Q: The target is a VOC domain-containing protein from Actinomycetota: MNDAPVATLKMVTLDCGDPGASATFWSALLGWTVVHAEKDYAMLQGPSSALGFGRVENYQRPGWPNTQGSKQFHFDLAVDDLDAATEAAVHLGAIVPDEQPGETWRVLLDPAGHPFCLTNAANWG

The starting binder is an antibody Fv: VH: QVQLVQSGAEVKKPGASVKVSCKASGYISKFTSFNWVRQATGQGLEWMGWMLLDLGSTGYAQKFQGRVTMTRNTSISTAYMELSSLRSEDTAVYYCARYVAIKSGDGYTQSIVWGQGTTVTVSS VL: QSVLTQPPSVSAAPGQKVTISCSGSSSDLERSFFYWYQQLPGTAPKLLIYSFSYRASGIPDRFSGSKSGTSATLGITGLQTGDEADYYCGTLFVSSNIYVVFGGGTKLTVL

The predicted pose of the binder on its target:
């Protein structure tokens, strides 16, 4: 009996105004390799999945806080030292917004304005 | 609007220590850091490290590890940078700076607020 | 540590265009962002560009940034006499620790 899944998740794609800038940020943050980089599209390859970055004409950043529903998804990333990882991310171009809903995780915005969360790796497990 | 006001100029002898303060006024997020940068006369900028005001976490540039200590007093929104075992090469203007998120309508952009600088002169 | 190299000076006339380069040899710079700062005489630096291409709040669009590999470029069009300043690139290096490196600076003279 074959219990194989119907589908395999290969890539998550983020909209942005500048695929090169978004790919550079996420490559630096995750250590993933830039495998494709063009004006309208860029792609990183991770160990088991990929990130894509598609240019949108007249790109508009998601809002934060998410009061108007412009953010539908986000990444949750495990880190060893939350404060050091936040500092590194800010120097890579992330933004720490004033509105923070929790105490044990931290919301950051990537250069395209996409919210993502950092949490201490110990909290995963 | 956040403003950073630093302590006044210092004159020190070699081997002494100096402690520069940086007081923030206006709203402060507990998750954004203070960075310290110095600039010797006629020279470029040199990063010294970072500290989170409310949480106290620090990271120091390797060149200054062992000589720099960054501390804070959260009740008065003040960050401190102390540099020990001063040498004439430590003569510089010392800046505190803070990355801030500027919200405009539908999103955020990054900016930096700088203190006015503190001149530290180390002379024998 | 890695070095960021900038030309020591550039000059151009009012209304002209200038570019300022910032280059390094470390492969770590492929994954690093570049910042650009303006420092007017006697003042603290001011952020112009973050994430190599995004303008900081309040910076006019005649300032632009770009990156190619381990190199970054600041472009300034429509030069004004008030643009005469020192310009620094900066980047984050991640190795065993996190540290920030600045380039040596470029003096822009508007003639």
């Amino acid at each position: 009996m074959n219990d194989a899944p119907v589908a395999t998740l290969k890539m998550v794609t983020l909209d942005c105004g500048d695929p090169g800038a978004s790919a550079t940020f996420w490559s630096a943050l995750l250590g993933w390799t830039v495998v494709h980089a063009e004006k309208d599209y860029a792609m990183l390859q991770g160990p088991s999945s990929a990130l894509g970055f598609g240019r949108v004409e007249n790109y508009q950043r998601p809002g934060w806080p998410n009061t108007q529903g412009s953010k539908q998804f986000h990444f949750d990333l495990a880190v060893d030292d939350l404060d050091a990882a936040t500092e590194a991310a800010v120097h890579l171009g992330a933004i720490v917004p004033d509105e923070q809903p929790g105490e044990t995780w931290r919301v950051l915005l990537d250069p395209a304005g996409h919210p993502f969360c950092l949490t201490n790796a110990a909290n995963w497990g | 609007q956040v403003q950073l006001v630093q302590s006044g100029a210092e004159v020190k002898k070699p081997g002494a220590s100096v402690k520069v303060s940086c007081k923030a006024s206006g709203y402060i997020s507990k998750f954004t850091s203070f960075n310290w940068v110095r600039q010797a006369t006629g020279q470029g900028l040199e990063w010294m490290g970072w500290m989170l005001l409310d949480l106290g976490s620090t990271g120091y540039a390797q060149k200054f590890q062992g000589r720099v200590t960054m501390t804070r007093n959260t009740s008065i929104s003040t960050a401190y940078m102390e540099l020990s075992s001063l040498r004439s090469e430590d003569t510089a203007v010392y800046y505190c700076a803070r990355y801030v998120a500027i919200k405009s309508g539908d999103g955020y952009t990054q900016s930096i607020v700088w203190g006015q600088g503190t001149t530290v002169t180390v002379s024998s | 540590q890695s070095v960021l190299t900038q030309p020591p000076s550039v000059s151009a006339a009012p209304g002209q265009k200038v570019t300022i380069s910032c280059s390094g040899s470390s492969s770590d710079l492929e994954r690093s962002f570049f910042y650009w700062y303006q420092q007017l005489p006697g003042t603290a630096p001011k952020l112009l560009i973050y994430s190599f291409s995004y303008r900081a709040s309040g910076i006019p669009d005649r300032f632009s940034g770009s990156k190619s590999g381990t190199s970054a470029t600041l472009g300034i069009t429509g030069l004004q006499t008030g643009d005469e300043a020192d310009y620094y690139c900066g980047t984050l290096f991640v190795s065993s620790n996190i540290y920030v490196v600045f380039g040596g600076g470029t003096k822009l003279t508007v003639l």

Where does it sit?

A: Against the target's D83–L92 helix and the following loop, with VL also reaching the helix around A21 and T24. All structures and binding outcomes here are computed, not measured. Numbering is sequential along each chain; binder residues are marked VH or VL, and unmarked ones are the target's.

Q: Does S to F at VH position 33 leave binding intact?

A: Yes, predicted binding is essentially untouched. The CDR-H1 serine hydrogen-bonds to E87, whereas phenylalanine rests against T86 and E87, perhaps offsetting the lost bond. VH Y27 and VL Y35 lose their packing against D98 and H91, respectively. The start remains the incumbent, the best design so far.

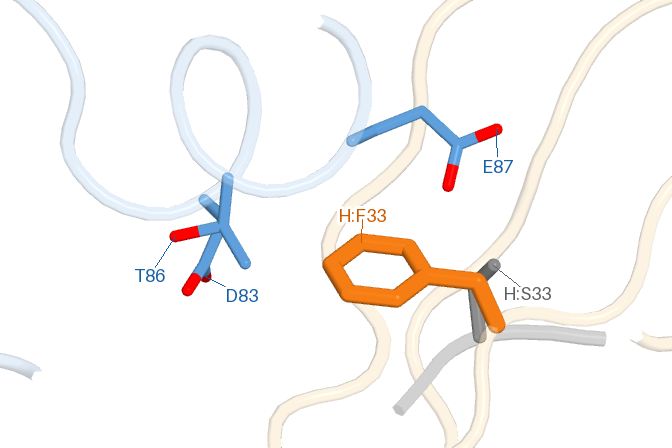
S (gray) to F (orange) at VH position 33, with target residues D83, T86 and E87 in blue. The close-ups each come from a single predicted structure, whose polar contacts are dashed; the text counts only contacts that most of the models share.

Q: Weaker or stronger: the mutant with Y to H at VH position 27 and F to L at VL position 33?

A: Neither, as modelled. Histidine only grazes D98, where tyrosine packed. Leucine keeps T24 and L92 but gives up F25 and G93, so those contacts appear dispensable.

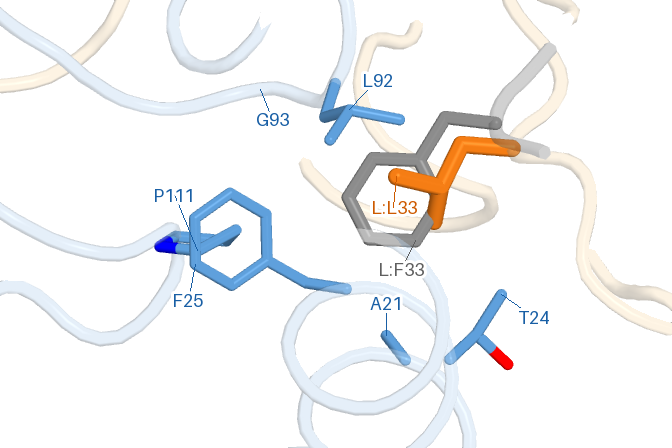
F to L at VL position 33, near T24, F25, L92 and G93.

Q: I'm thinking about S to I at VH position 57. Worth it?

A: Probably not; binding is predicted to fall. This CDR-H2 serine hydrogen-bonds to D83, which isoleucine's side chain cannot do. That may be the cause, but the mutant cannot be placed reliably on the target.

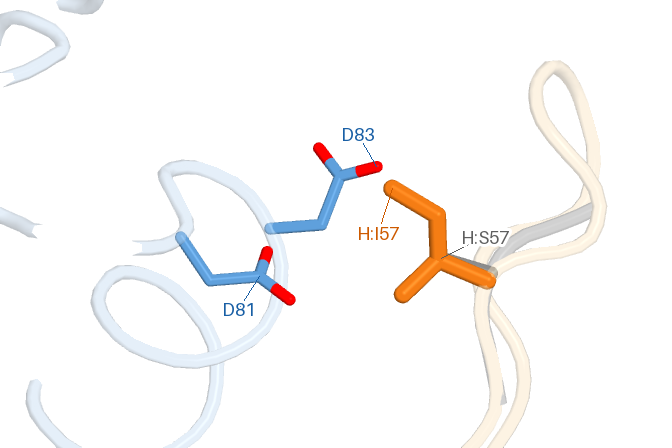
S to I at VH position 57, overlaid on the incumbent's pose beside D81 and D83.

Q: What consequence does R to D at VL position 31 have for binding?

A: None is expected. Arginine lies against G31, while aspartate just brushes T24, S27 and A28. Charge seems to matter little here.

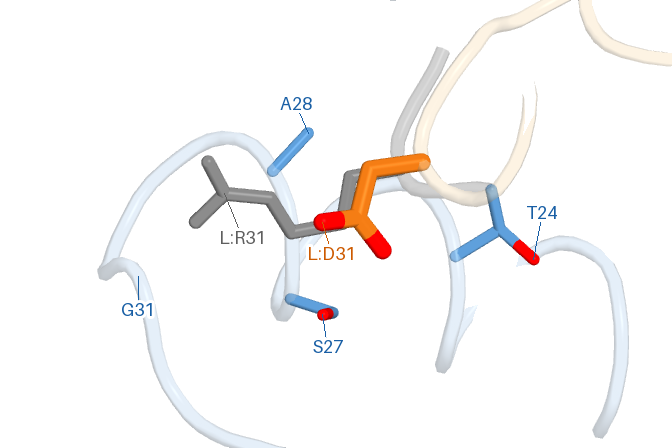
R to D at VL position 31, with T24, S27, A28 and G31.

Q: Is the mutant with S to L at VH position 33 a stronger binder?

A: No, it is predicted to be far weaker. Leucine cannot keep the hydrogen bond to E87, but phenylalanine loses it too and is tolerated. With no dependable pose for this mutant, the contacts leave the difference unexplained.

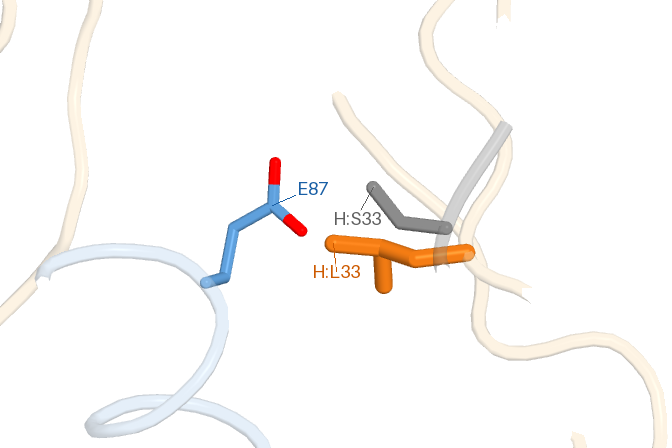
S to L at VH position 33, overlaid on the incumbent's pose beside E87.

Q: We are deciding what to keep, so should Y to A at VH position 108 bind worse than the incumbent?

A: No, it should bind about the same. The CDR-H3 tyrosine contacts W64, I95, P97 and L109 and hydrogen-bonds to E99; alanine scarcely reaches R61 and I95. The contacts do not explain why losing so much costs so little.

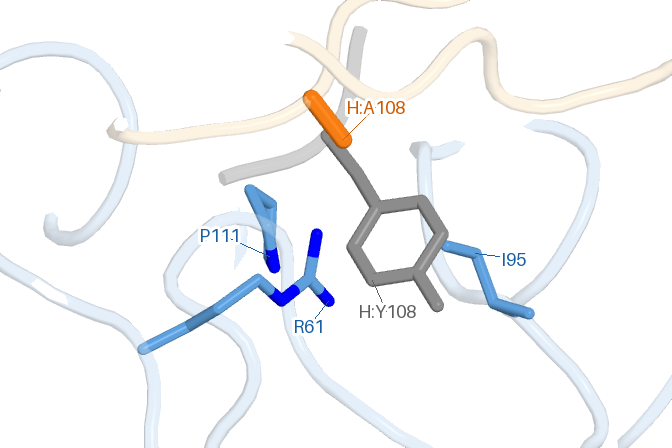
Y to A at VH position 108, with the incumbent overlaid on the mutant's pose near R61, I95 and P111.

Q: Do L to K at VH position 52 and L to V at VL position 92 leave binding intact?

A: Yes, and predicted binding improves greatly, making this the incumbent. Lysine keeps leucine's contact with D83, adds T86 and forms a salt bridge with E87, although it approaches the positive R106. Valine retains H91 and L92, and VL I98 gains H91. A positive charge plausibly suits this acidic stretch of helix, but neither mutation is tested alone.

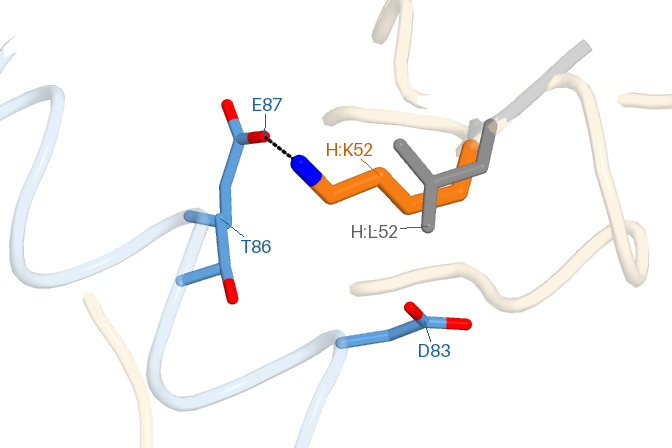
L to K at VH position 52, with D83, T86 and E87.

Q: Weaker or stronger: F to Y at VH position 31 with V to I at VL position 92?

A: Weaker, by prediction. Tyrosine lies against Q100 and R106 as phenylalanine does, while isoleucine keeps H91 but loses L92. VH K52 also loses T86, though VH Y27 regains D98. The isoleucine may fit less well, but its effect is not isolated.

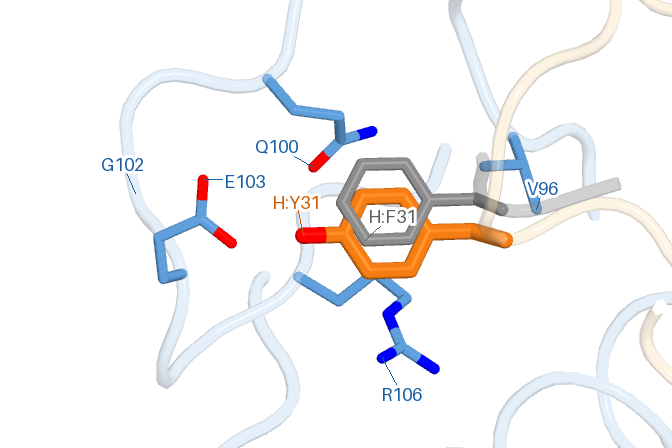
F to Y at VH position 31, near V96, Q100 and R106.

Q: Is L to S at VH position 55 worth making?

A: Probably, yes. A gain in binding is predicted, and the mutation is carried forward. Leucine hardly meets D83, whereas serine hydrogen-bonds to it; a small hydroxyl is likely the better neighbour for a carboxylate. VH Y27 also recovers D98.

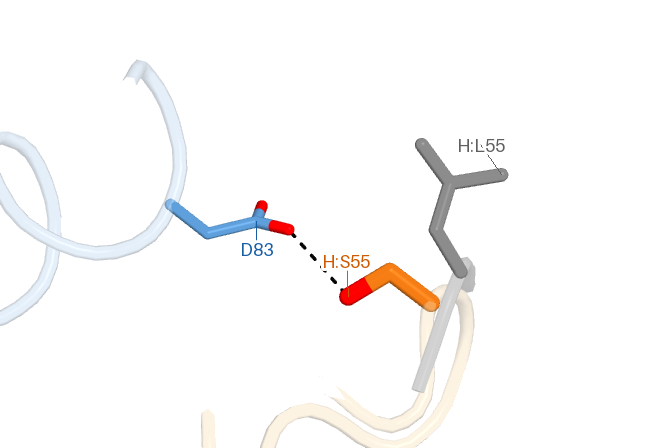
L to S at VH position 55, beside D83.

Q: What does K to N at VH position 103 do to binding?

A: Computed binding is about unchanged. Lysine makes a salt bridge with E99 and a hydrogen bond to the W64 backbone; asparagine merely skims W64. Hydrogen bonds from VH D106 to W64 and VL Y50 to R61 also go, while VL Y54 gains R61. These polar links seem to add little overall.

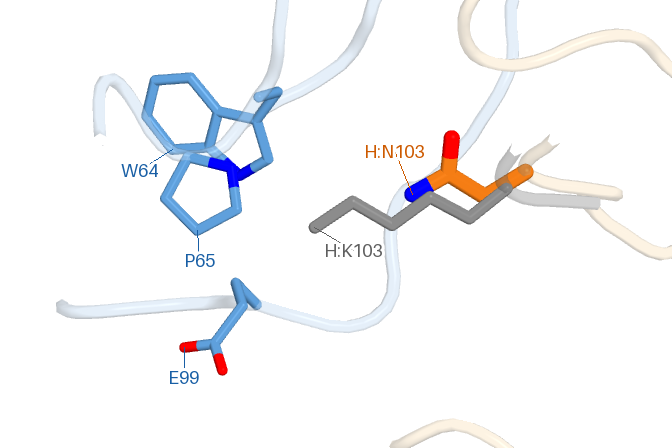
K to N at VH position 103, with W64, P65 and E99.

Q: Does F to Y at VH position 31 with Y to I at VH position 99 make a stronger binder?

A: No, it is expected to bind about as well. The new tyrosine keeps V96, Q100 and R106, and isoleucine keeps V90 and H91, which may explain the tolerance. VH Q110 gains G93, while VH K103, VH D106 and VH Y108 lose contacts with W64.

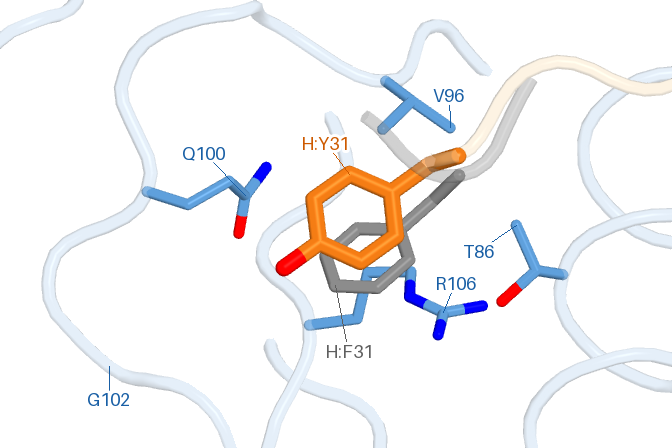
F to Y at VH position 31, with T86, V96, Q100 and R106.

Q: Should the mutant with V to N at VL position 92 and V to F at VL position 94 bind worse than the incumbent?

A: Yes, far worse in the prediction. Asparagine stays against H91 and hydrogen-bonds to its backbone, but loses L92. Phenylalanine keeps its own L92 contact and adds A28. Burying a polar amide could be costly, as could the added bulk in CDR-L3; the two cannot be separated.

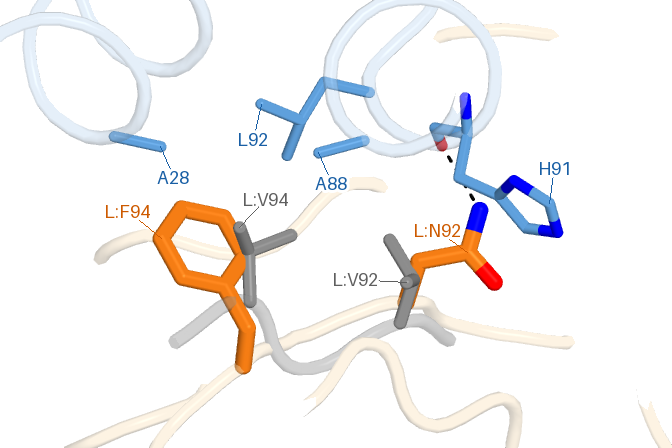
V to N at VL position 92 and V to F at VL position 94, with A28, A88, H91 and L92.

Q: Does F to N at VL position 52 leave binding intact?

A: No, it impairs modelled binding. The CDR-L2 phenylalanine covers G20, A21 and T24, whereas asparagine holds no lasting contact. This patch of small residues probably prefers a nonpolar partner.

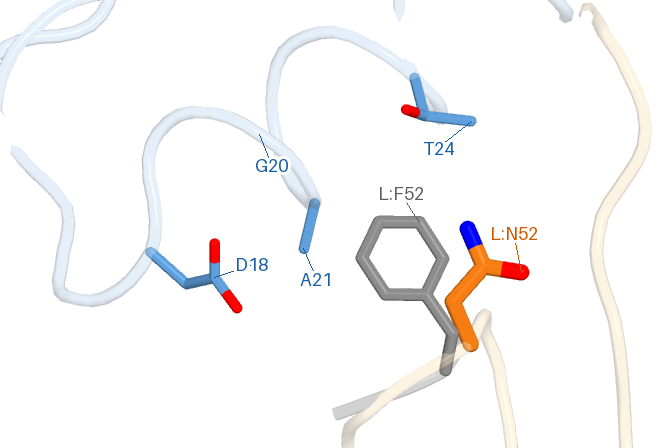
F to N at VL position 52, with D18, G20, A21 and T24.

Q: Weaker or stronger: F to Y at VL position 33?

A: Neither, as computed. The ring still meets T24, F25 and L92, and tyrosine adds hydrogen bonds to the backbone of A21 and F25. These may only repay the cost of stripping water from the hydroxyl. The incumbent stays.

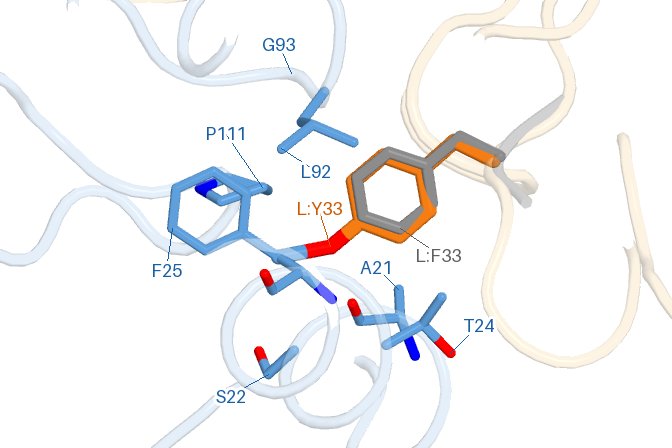
F to Y at VL position 33, near A21, T24, F25 and L92.

Q: And F to V at VL position 33, is that worth it?

A: Probably, yes. Binding is predicted to rise, and this becomes the incumbent. Valine keeps L92 and releases T24 and F25, while VL Y50 gains G93. A compact side chain may let its neighbours settle closer, which the larger leucine, tried earlier in a pair, perhaps does not.

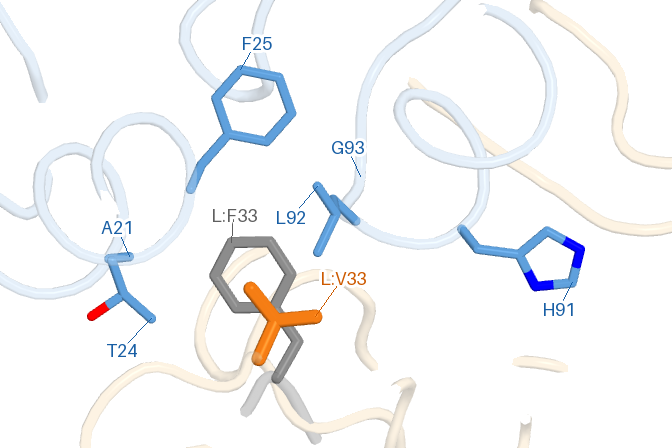
F to V at VL position 33, near T24, F25, L92 and G93.

Q: What consequence does F to I at VL position 52 have?

A: Predicted binding becomes stronger, and the mutation is kept. Isoleucine holds A21 and T24 but not G20. VH T32 gains V96, while VH K52 loses T86 and VL Y54 loses A21. Set beside asparagine, this suggests nonpolar character matters more than a ring, though the contacts do not show why isoleucine beats phenylalanine.

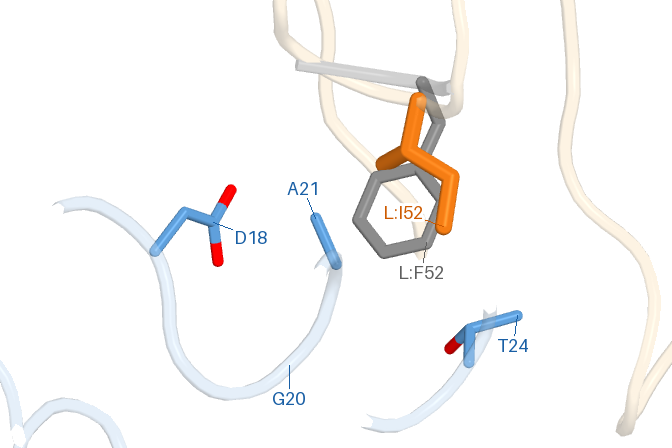
F to I at VL position 52, with D18, G20, A21 and T24.

Q: Which design ranks best overall?

A: The one carrying VH K52, VH S55, VL V33, VL I52 and VL V92: VH: QVQLVQSGAEVKKPGASVKVSCKASGYISKFTSFNWVRQATGQGLEWMGWMKLDSGSTGYAQKFQGRVTMTRNTSISTAYMELSSLRSEDTAVYYCARYVAIKSGDGYTQSIVWGQGTTVTVSS VL: QSVLTQPPSVSAAPGQKVTISCSGSSSDLERSVFYWYQQLPGTAPKLLIYSISYRASGIPDRFSGSKSGTSATLGITGLQTGDEADYYCGTVFVSSNIYVVFGGGTKLTVL

It is predicted to bind far better than the start, with a confidently modelled interface.

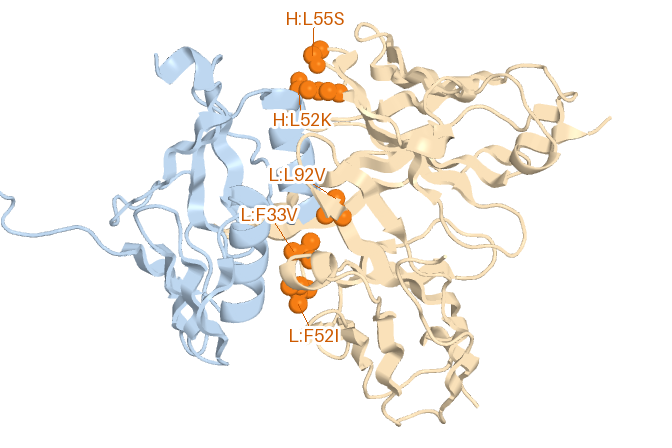
The final complex, with the target pale blue, the binder pale orange and side chains that differ from the start as orange spheres.

Q: What does this target want from a binder?

A: The predictions favor polar partners for the acidic end of the D83–L92 helix: VH S55 and VH S57 hydrogen-bond to D83, and VH S33 and VH N35 to E87. VH K52 is favored together with VL V92, although its salt bridge is absent from the final model. Around H91 and L92 they favor small nonpolar residues, valine at VL positions 33 and 92, and over A21 and T24, isoleucine at VL position 52. CDR-H3 makes broad contact, yet tolerates the substitutions tried at VH positions 99, 103 and 108.

They disfavor leucine at VH position 33, isoleucine at VH position 57, asparagine at VL position 52, and both double mutants in which VL position 92 loses touch with the target's L92.